# A nanobody against a putative polyhydroxyalkanoate system protein

A methionine, the second of an adjacent pair in a loop, is the landmark of this site on a putative polyhydroxyalkanoate system protein from Parvularcula. All structures and changes in binding described here come from computation, not measurement.

Target sequence: MARPVTVTISHEHSKEEARRRLDEGIGKLTSQFGSLAKVKHDWRGDTLDFKVRAMMQSVNGNIDVFDDYVRITVVLPDLLAGMAEKVTNNIQKQGQILLEKK

Starting nanobody (VHH): QVQLQESGGGLVQAGGSLRLSCAASGNDYPANDMGWYRQAPGKERELVASIFILGLALYADSVKGRFTISRDNAKNTVYLQMNSLKPEDTAVYYCAAEYYDPYDTKLSDDDDNMYWGQGTQVTVSS

This is the structural model for those sequences.
């Protein structure tokens, strides 16, 4: 059974700037890991939907952008469910770095 | 067109071993991921093991420690060494290969490059 992992990260940007930074972040992920994993994404209003595929596993998720925070949801497949804490911690760290800079 | 050919299935006593092989043809370069799925009667197809082009492997919990996946990129071939077989391992085993297009980054362009073999029967008797 897949389980969602949810992380909330505060920001002090406009929605537009937060979206721009998130778009940059996913672009770097794609370029860094594109030969090792398939990374796809699309914006749906203020929500970024994404999928990462590697080793015949799909990790789906979304990022909802609000005025003063973002909410990141990642759905881990059953085989990766034991990694939920590591995924949460890494998303928190990387998201804070990405959204902290001015 | 990519084609996958499995071999090595059969009937074996519980506790025994089998080695499955699957060769991919049709492309001049190795698949990004290769793997094995299985489907027992009345059940859904499930991932058994997958292996990344650089050799990192992922296993279903039910087979960890008993099965080993490996690949030979020069031959575009994936192997599944199945040890300590149990009657519960009885299923049709399907080879799979997946190729990535690094320029396809949009979710709305859902372009699957996953290929399947016809399957090979593995039967483990008590």
């Amino acid at each position: 059974m897949a389980r969602p992992v949810t992380v909330t990260i505060s920001h002090e940007h406009s929605k537009e700037e937060a979206r721009r930074r998130l778009d940059e972040g996913i672009g770097k992920l794609t370029s860094q890991f594109g030969s090792l994993a398939k990374v796809k994404h699309d914006w749906r209003g203020d929500t970024l939907d994404f999928k990462v595929r590697a080793m015949m596993q799909s990790v789906n998720g979304n990022i909802d952008v609000f005025d003063d925070y973002v909410r990141i949801t990642v759905v881990l497949p059953d085989l990766l469910a034991g990694m939920a804490e590591k995924v949460t911690n890494n998303i928190q760290k990387q998201g804070q770095i990405l959204l902290e800079k001015k | 067109q990519v084609q996958l050919q499995e071999s090595g299935g059969g009937l074996v006593q519980a506790g025994g071993s089998l080695r499955l092989s699957c060769a991919a043809s049709g492309n001049d370069y190795p698949a990004n991921d290769m793997g094995w799925y299985r489907q027992a009667p009345g059940k859904e197809r499930e991932l058994v093991a997958s292996i990344f082009i650089l050799g990192l492997a992922l296993y279903a919990d039910s087979v960890k420690g008993r099965f080993t996946i490996s690949r030979d990129n020069a031959k575009n071939t994936v192997y599944l060494q199945m040890n300590s077989l149990k009657p519960e391992d009885t299923a049709v085993y399907y080879c799979a290969a997946e190729y990535y297009d690094p320029y396809d980054t949009k979710l709305s362009d859902d372009d699957d490059n996953m290929y399947w073999g016809q399957g090979t029967q593995v039967t483990v008797s008590s």

Numbering runs sequentially along each chain, without an antibody scheme. The starting binder surrounds target Met56 with Asp33, Tyr37, Leu47, Ser50, Ala96 and Met114, while its CDR2 covers target Met55. Its long CDR3 follows the target strand from Ala37 to Asp42 and also reaches target Arg53. Each variant is built on the incumbent, the best design so far, which at first is the starting nanobody.

## M34D+L107G+D110E

The M34D+L107G+D110E variant is a drop, predicted to bind the target worse. In the incumbent, CDR3 Leu107 lies against target Lys40, His41, Asp42, Asp49 and Phe50, whereas binder Met34 and Asp110 only graze the target. The variant cannot be placed reliably, so its contacts are unknown. Glycine removes the leucine's packing surface, and aspartate at CDR1 position 34 puts charge where nanobodies usually bury a side chain. Either could hurt.

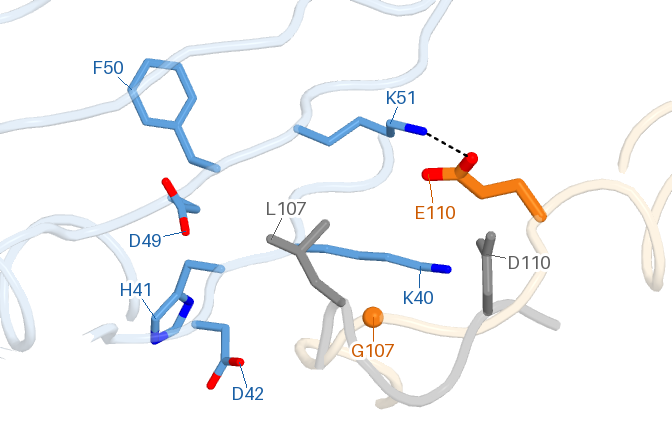
L107G and D110E, with old side chains in gray, new ones in orange, and target Lys40, His41, Asp42, Asp49, Phe50 and Lys51 in blue. Here and below, any dashes link polar atoms that lie close in one sampled model; the text goes by what most predictions agree on, which may be fewer bonds.

## G35W+L107Y+S108R

With G35W+L107Y+S108R, the binder may well bind far less avidly, according to the prediction. CDR1 Gly35 sits at the edge of target Met56, and the backbones of CDR3 Leu107 and Ser108 hydrogen-bond to target Asp42. Every swap adds bulk, and no dependable pose emerges. Crowding is plausible, though it cannot be assigned to one position.

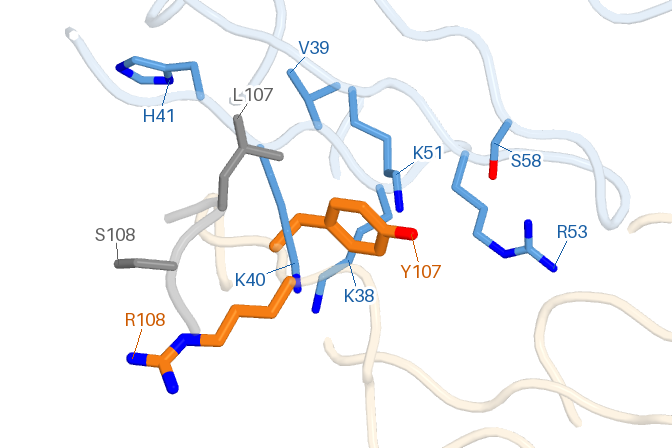
L107Y and S108R overlaid on the incumbent's pose, near target Lys38, Lys40, His41 and Lys51.

## S50L

With S50L, the binder is expected to bind far less tightly. CDR2 Ser50 touches both target methionines and hydrogen-bonds to the backbone of Met55. Leucine has no hydroxyl and needs more room. The variant yields no trustworthy complex to inspect, but this lone swap suggests that small size, the hydrogen bond or both matter here, even beside such greasy neighbours.

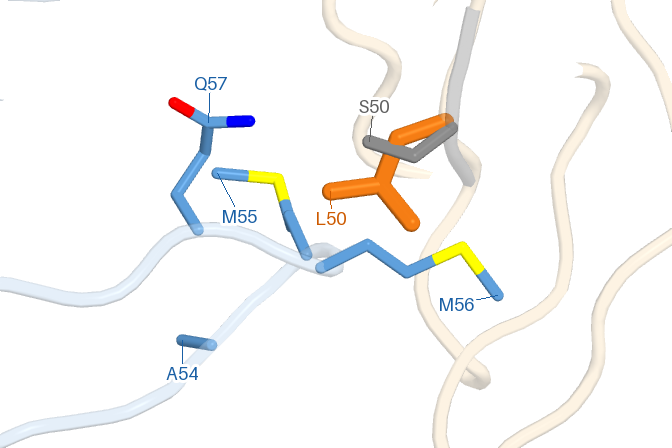
S50L overlaid on the incumbent's pose, beside target Ala54, Met55, Met56 and Gln57.

## G35V+S50D+F52Y

The predicted effect of G35V+S50D+F52Y on binding is strongly negative. Binder Gly35 and Ser50 face the methionine loop, and CDR2 Phe52 rests on target Leu36 and Met55. The swaps bring a branched side chain, a charge and a hydroxyl into this largely nonpolar area. Burying the aspartate could be costly, but without a settled pose that remains an inference.

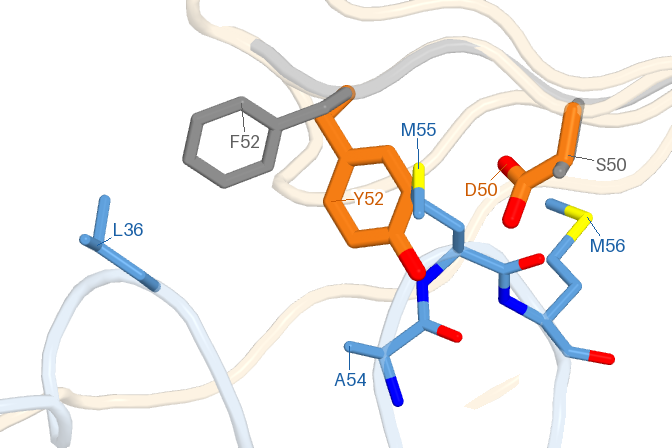
F52Y and S50D overlaid on the incumbent's pose, with target Leu36, Ala54, Met55 and Met56.

## N32D

Entry note: the N32D variant is computed to bind about as tightly as the incumbent. CDR1 Asn32 only brushes target Ser35, and the similarly shaped aspartate makes no lasting contact. A charge seems to be tolerated at this rim position, but the swap is not kept.

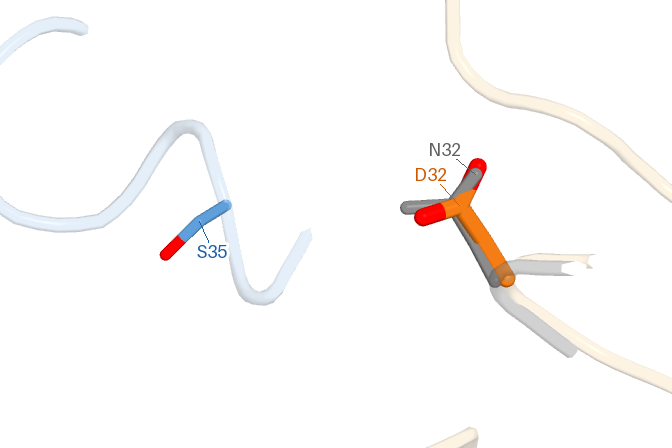
N32D beside target Ser35.

## D101Y+D104E+L107I

The D101Y+D104E+L107I variant brings no gain and no loss in predicted binding. In CDR3, Tyr101 keeps the main-chain hydrogen bond to target Lys38, which needs no particular side chain. Glu104 gives up packing against target Lys38 and a salt bridge to Lys40, instead touching Thr30 and hydrogen-bonding to His41.

Binder Ile107 keeps most of leucine's contacts, exchanging packing against target Asp42 for Lys51, and binder Tyr100 gains contact with target Arg53. A similar aliphatic residue appears acceptable at 107, though the swaps could offset each other. None is carried forward.

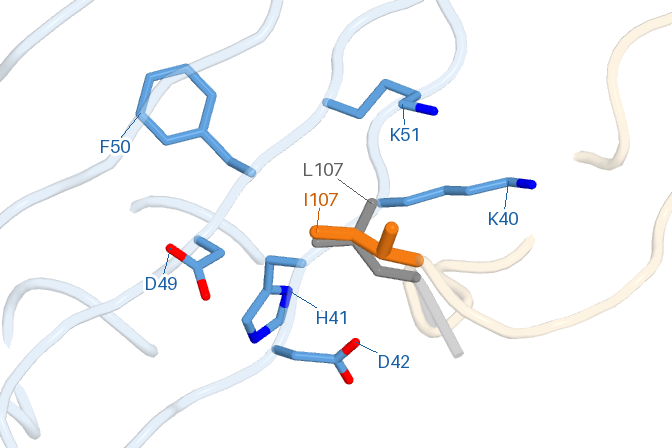
L107I among target Lys40, His41, Asp42, Asp49, Phe50 and Lys51.

## L56I+Y100W+K106R

With L56I+Y100W+K106R, the modelled binder may well bind much as before. CDR2 Ile56 still touches target Met55. CDR3 Trp100 covers target Leu36, Ala37 and Lys38 as tyrosine does, but lacks its hydrogen bond to the Arg53 backbone. Binder Arg106 forms a salt bridge with target Asp42, which lysine hardly reaches.

Elsewhere, binder Phe52 shifts from target Met55 to Ser35, and binder Asp109 loses its backbone bond to target Lys40. Gains and losses may cancel, and the incumbent stays.

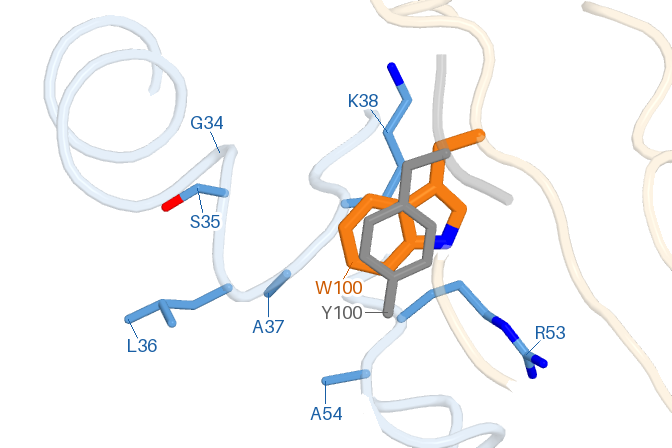
Y100W with target Gly34 through Lys38, Arg53 and Ala54.

## D33V+S50W+E98D

With D33V+S50W+E98D, binding is expected to be much weaker. The swaps remove the side chains by which binder Asp33 and Ser50 hydrogen-bond to the backbone of target Met55, and shorten CDR3 Glu98, the salt-bridge partner of target Arg53. No clear binding arrangement results. Given S50L, the still larger tryptophan is a reasonable suspect, and the other swaps cannot be judged separately.

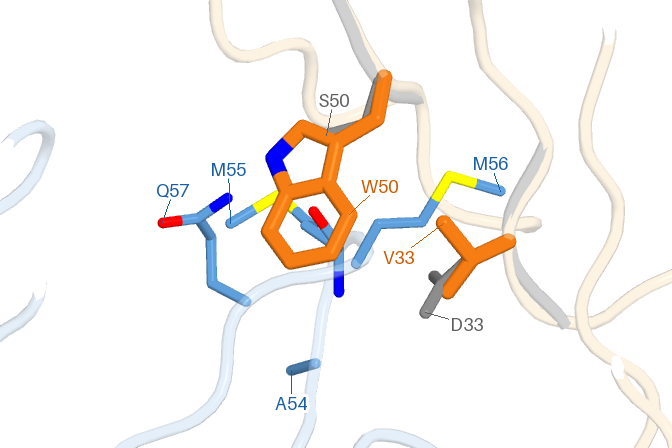
S50W and D33V overlaid on the incumbent's pose, around target Ala54 through Gln57.

## D104T

The computed effect of D104T on binding is positive. CDR3 Asp104 lies against target Lys38 and forms a salt bridge with Lys40. Threonine instead hydrogen-bonds to Lys38 through both backbone and side chain. Binder Leu58 also gains contact with target Met55, and binder Tyr100 with target Ser35. Well-placed neutral hydrogen bonds seem to suit this strand better than the charge pair does. This variant becomes the incumbent, carrying Thr104 forward.

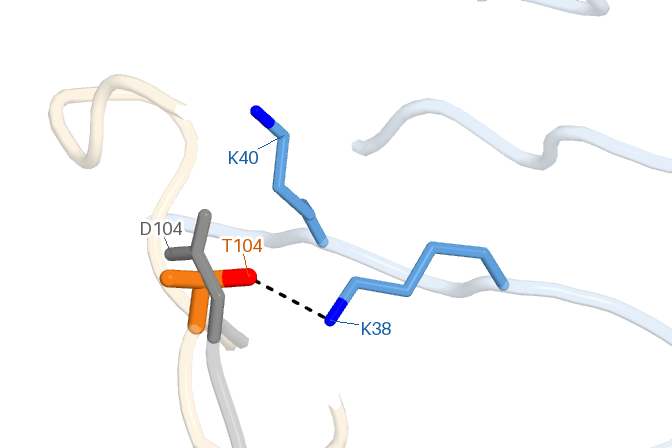
D104T with target Lys38 and Lys40.

## E98S

Entry note: the E98S variant is predicted to bind less tightly than the incumbent. CDR3 Glu98 lies along target Arg53 and pairs with its positive charge. Serine, short and neutral, only skims target Arg53 and Met56. Since nothing else is swapped, the lost reach and charge are the likely cause, and glutamate stays.

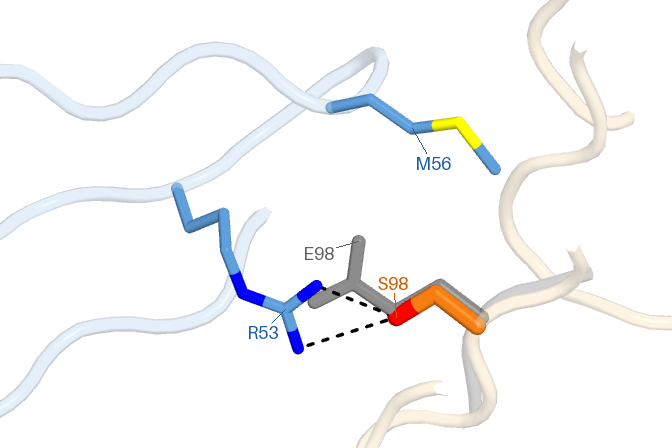
E98S with target Arg53 and Met56.

## D33E+F52W+Y100W

The D33E+F52W+Y100W variant is one to drop, with poorer modelled binding. CDR1 Glu33 adds contact with target Ala54 and a hydrogen bond to the Met56 backbone. However, CDR2 Trp52 keeps target Leu36 but loses Met55, while CDR3 Trp100 gains target Leu36 but loses Ser35 and Arg53. Binder Asn32 also loses a hydrogen bond to the target Ser35 backbone. Enlarging all these side chains together may keep them from seating well.

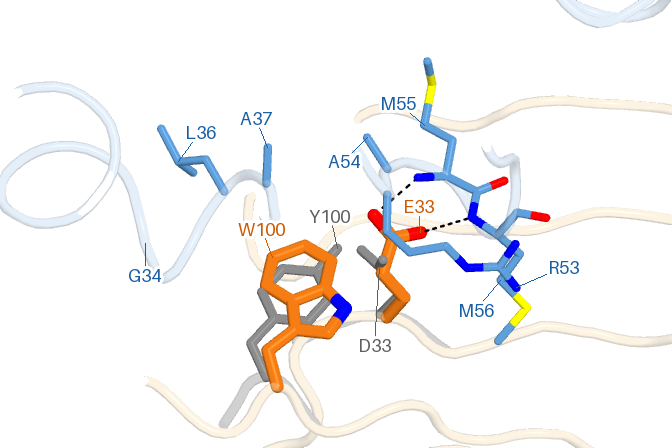
Y100W and D33E with target Leu36, Ala37, Arg53, Met55 and Met56.

## L54V

With L54V, the binder may well hold the target just as before, on the computed evidence. CDR2 Leu54 scarcely meets target Leu36, while valine settles against it. Binder Phe52 gains target Ala54, and binder Glu98 loses its packing against target Arg53. The added nonpolar contact brings no evident net benefit, so leucine remains.

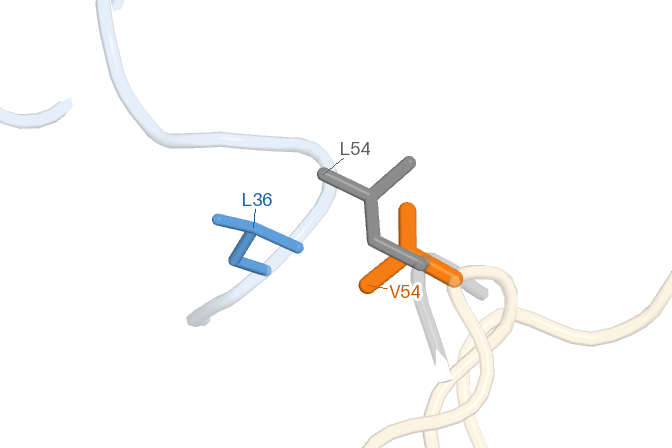
L54V beside target Leu36.

## G35N+I53A+P102I

With G35N+I53A+P102I, the binder is expected to bind much less tightly. The old contacts do little to explain this, and the new ones cannot be determined. Binder Gly35 and Pro102 only graze target Met56 and Lys38, respectively, and CDR2 Ile53 has no persistent partner on the target. Asparagine might crowd the methionine, or the other swaps might alter the shapes of the binder's loops.

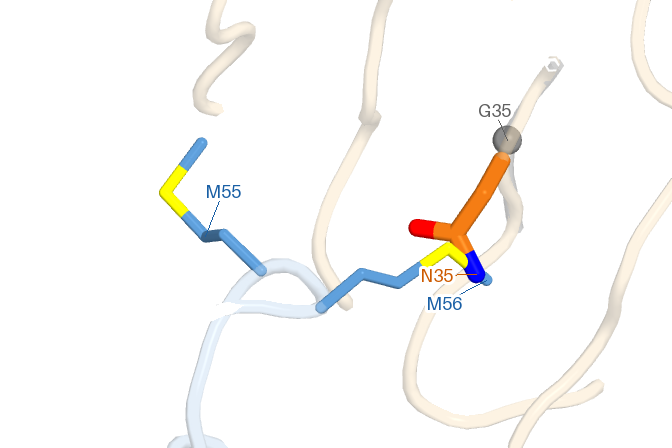
G35N overlaid on the incumbent's pose, near target Met55 and Met56.

## A57V+L107G+S108I

The effect of A57V+L107G+S108I on modelled binding is sharply negative. CDR2 Ala57 is marginal to target Met55, but CDR3 Leu107 spans the target strands carrying Lys40 to Asp42 and Asp49 to Lys51, with binder Ser108 bonded to target Asp42 alongside. As in the earlier variant containing L107G, no reliable pose is found. That points toward lost leucine packing or a looser loop, although neither variant isolates the swap.

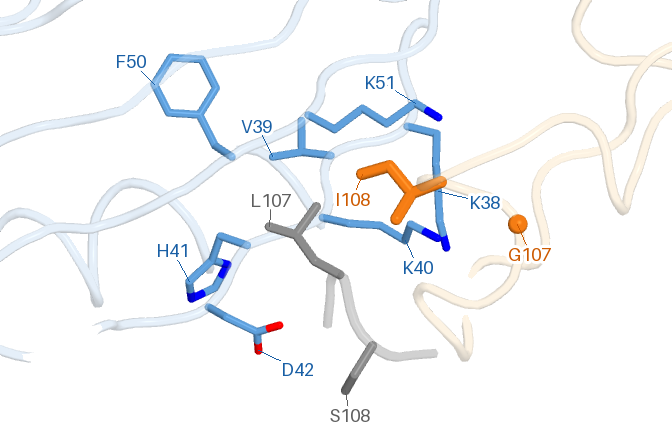
L107G and S108I overlaid on the incumbent's pose, with target Lys38 through Asp42, Phe50 and Lys51.

## D33R+L58K+A97I

Entry note: the D33R+L58K+A97I variant is predicted to bind far less tightly than the incumbent. Binder Asp33 contacts the methionine pair, CDR2 Leu58 lies against target Met55, Gln57, Leu79 and Leu80, and CDR3 Ala97 just reaches target Met56. Long, positively charged side chains probably suit this mostly hydrophobic patch poorly. The variant's placement is uncertain, however, and the extra bulk at binder position 97 could also contribute.

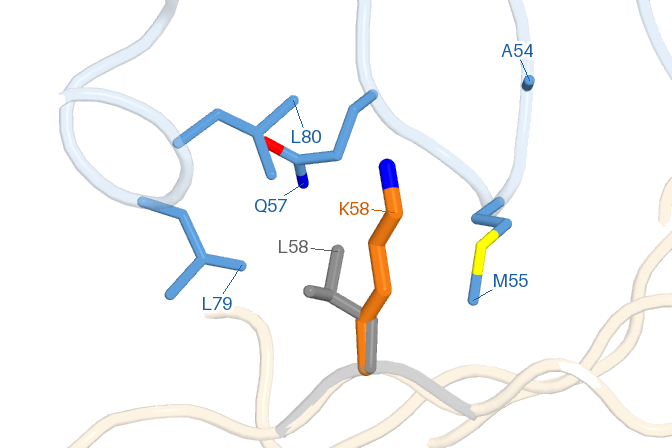
L58K overlaid on the incumbent's pose, with target Met55, Gln57, Leu79 and Leu80.

## D33V+F52N+Y100W

The D33V+F52N+Y100W variant is a keeper, predicted to bind the target far better. CDR1 Val33 gives up the hydrogen bond to target Met55 but still touches both methionines, now with an uncharged surface. CDR2 Asn52 keeps target Met55 and releases Leu36. CDR3 Trp100 loses tyrosine's hydrogen bond but spreads across target Ser35, Leu36, Ala37, Lys38 and Arg53. Binder Leu56 and Glu98 lose their packing against target Met55 and Arg53, respectively.

Valine may avoid the cost of burying a charge, and a smaller residue at 52 may let the tryptophan settle. That would fit the earlier Trp100 variants, which are neutral with Phe52 and worse with Trp52. Val33 also appears in an earlier losing variant, alongside S50W. No swap is isolated, so the credit belongs to the combination, which passes into the new incumbent.

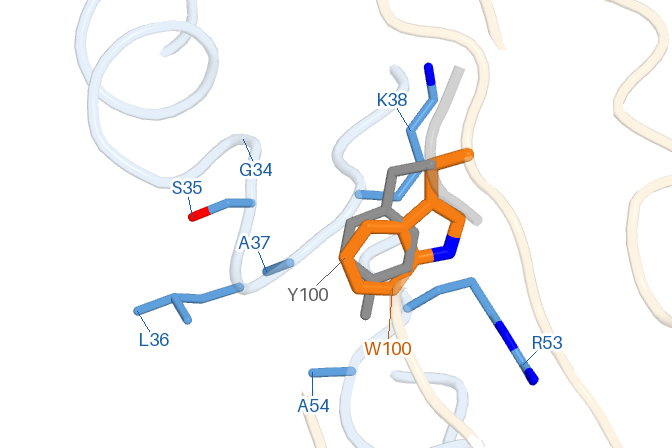
Y100W with target Ser35, Leu36, Ala37, Lys38 and Arg53.

## M34L+W100Q+L107K

With M34L+W100Q+L107K, the prediction is that the binder may well bind far less avidly. CDR1 position 34 remains at the fringe of target Met56. In CDR3, Gln100 retains only target Lys38 from tryptophan's broad footprint, and Lys107 has no stable contact, perhaps because it is repelled by target Lys40 and Lys51.

Binder Asp101 and Thr104 also lose their hydrogen bonds to target Lys38, while framework Leu47 gains target Gln57. CDR3 appears to loosen when both hydrophobic side chains are replaced, and the incumbent stays.

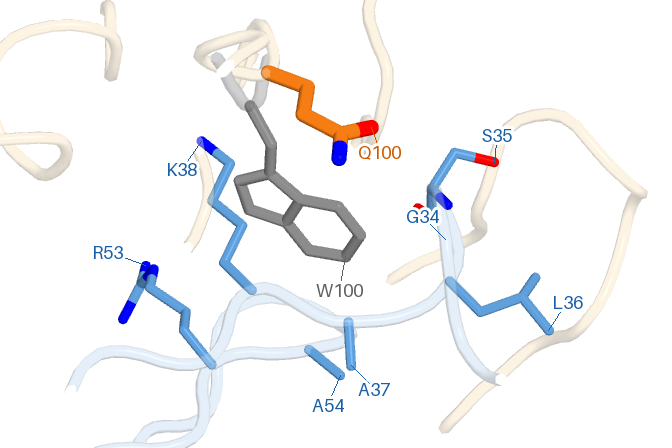
W100Q with target Gly34 through Lys38, Arg53 and Ala54.

## The resulting design: D33V+F52N+Y100W+D104T

The best design overall carries D33V+F52N+Y100W+D104T. It is predicted to bind far better than the start, with moderate confidence in the modelled interface.

Final sequence: QVQLQESGGGLVQAGGSLRLSCAASGNDYPANVMGWYRQAPGKERELVASINILGLALYADSVKGRFTISRDNAKNTVYLQMNSLKPEDTAVYYCAAEYWDPYTTKLSDDDDNMYWGQGTQVTVSS

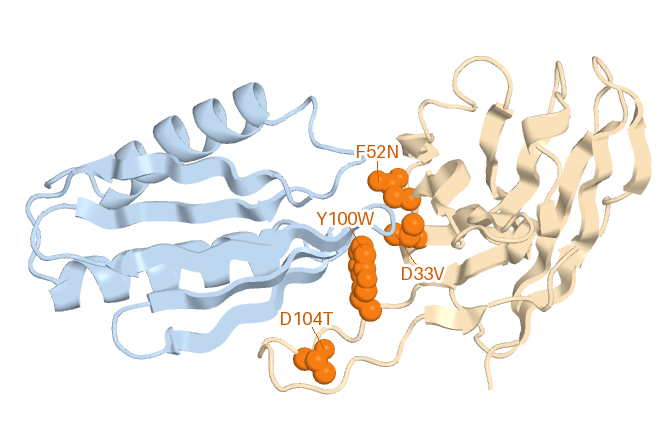
The whole final complex, with the target in pale blue, the binder in pale orange and side chains that differ from the start as orange spheres.

## What this target wants from a binder

The predictions favor a close, largely nonpolar enclosure for target Met55 and Met56, formed by binder Val33, Tyr37, Leu47, Leu58, Ala96 and Met114. Within it, they favor a small hydrogen-bonding serine at 50. Along the target strands, they favor a broad aromatic at binder position 100, specifically tryptophan together with Val33 and Asn52, and an aliphatic leucine or isoleucine at 107. Single swaps support Glu98 for its salt bridge to target Arg53 and Thr104 for its hydrogen bonds to target Lys38. CDR3 backbone bonds to target Lys38, Lys40, His41 and Asp42 complete the grip.

The predictions argue most directly against bulk at binder position 50 and loss of the glutamate at 98. On the weaker evidence of combined swaps, they also disfavor enlarging Gly35, placing positive charge at 33 or 58, enlarging 33, 52 and 100 together, and putting glycine, tyrosine or lysine at 107.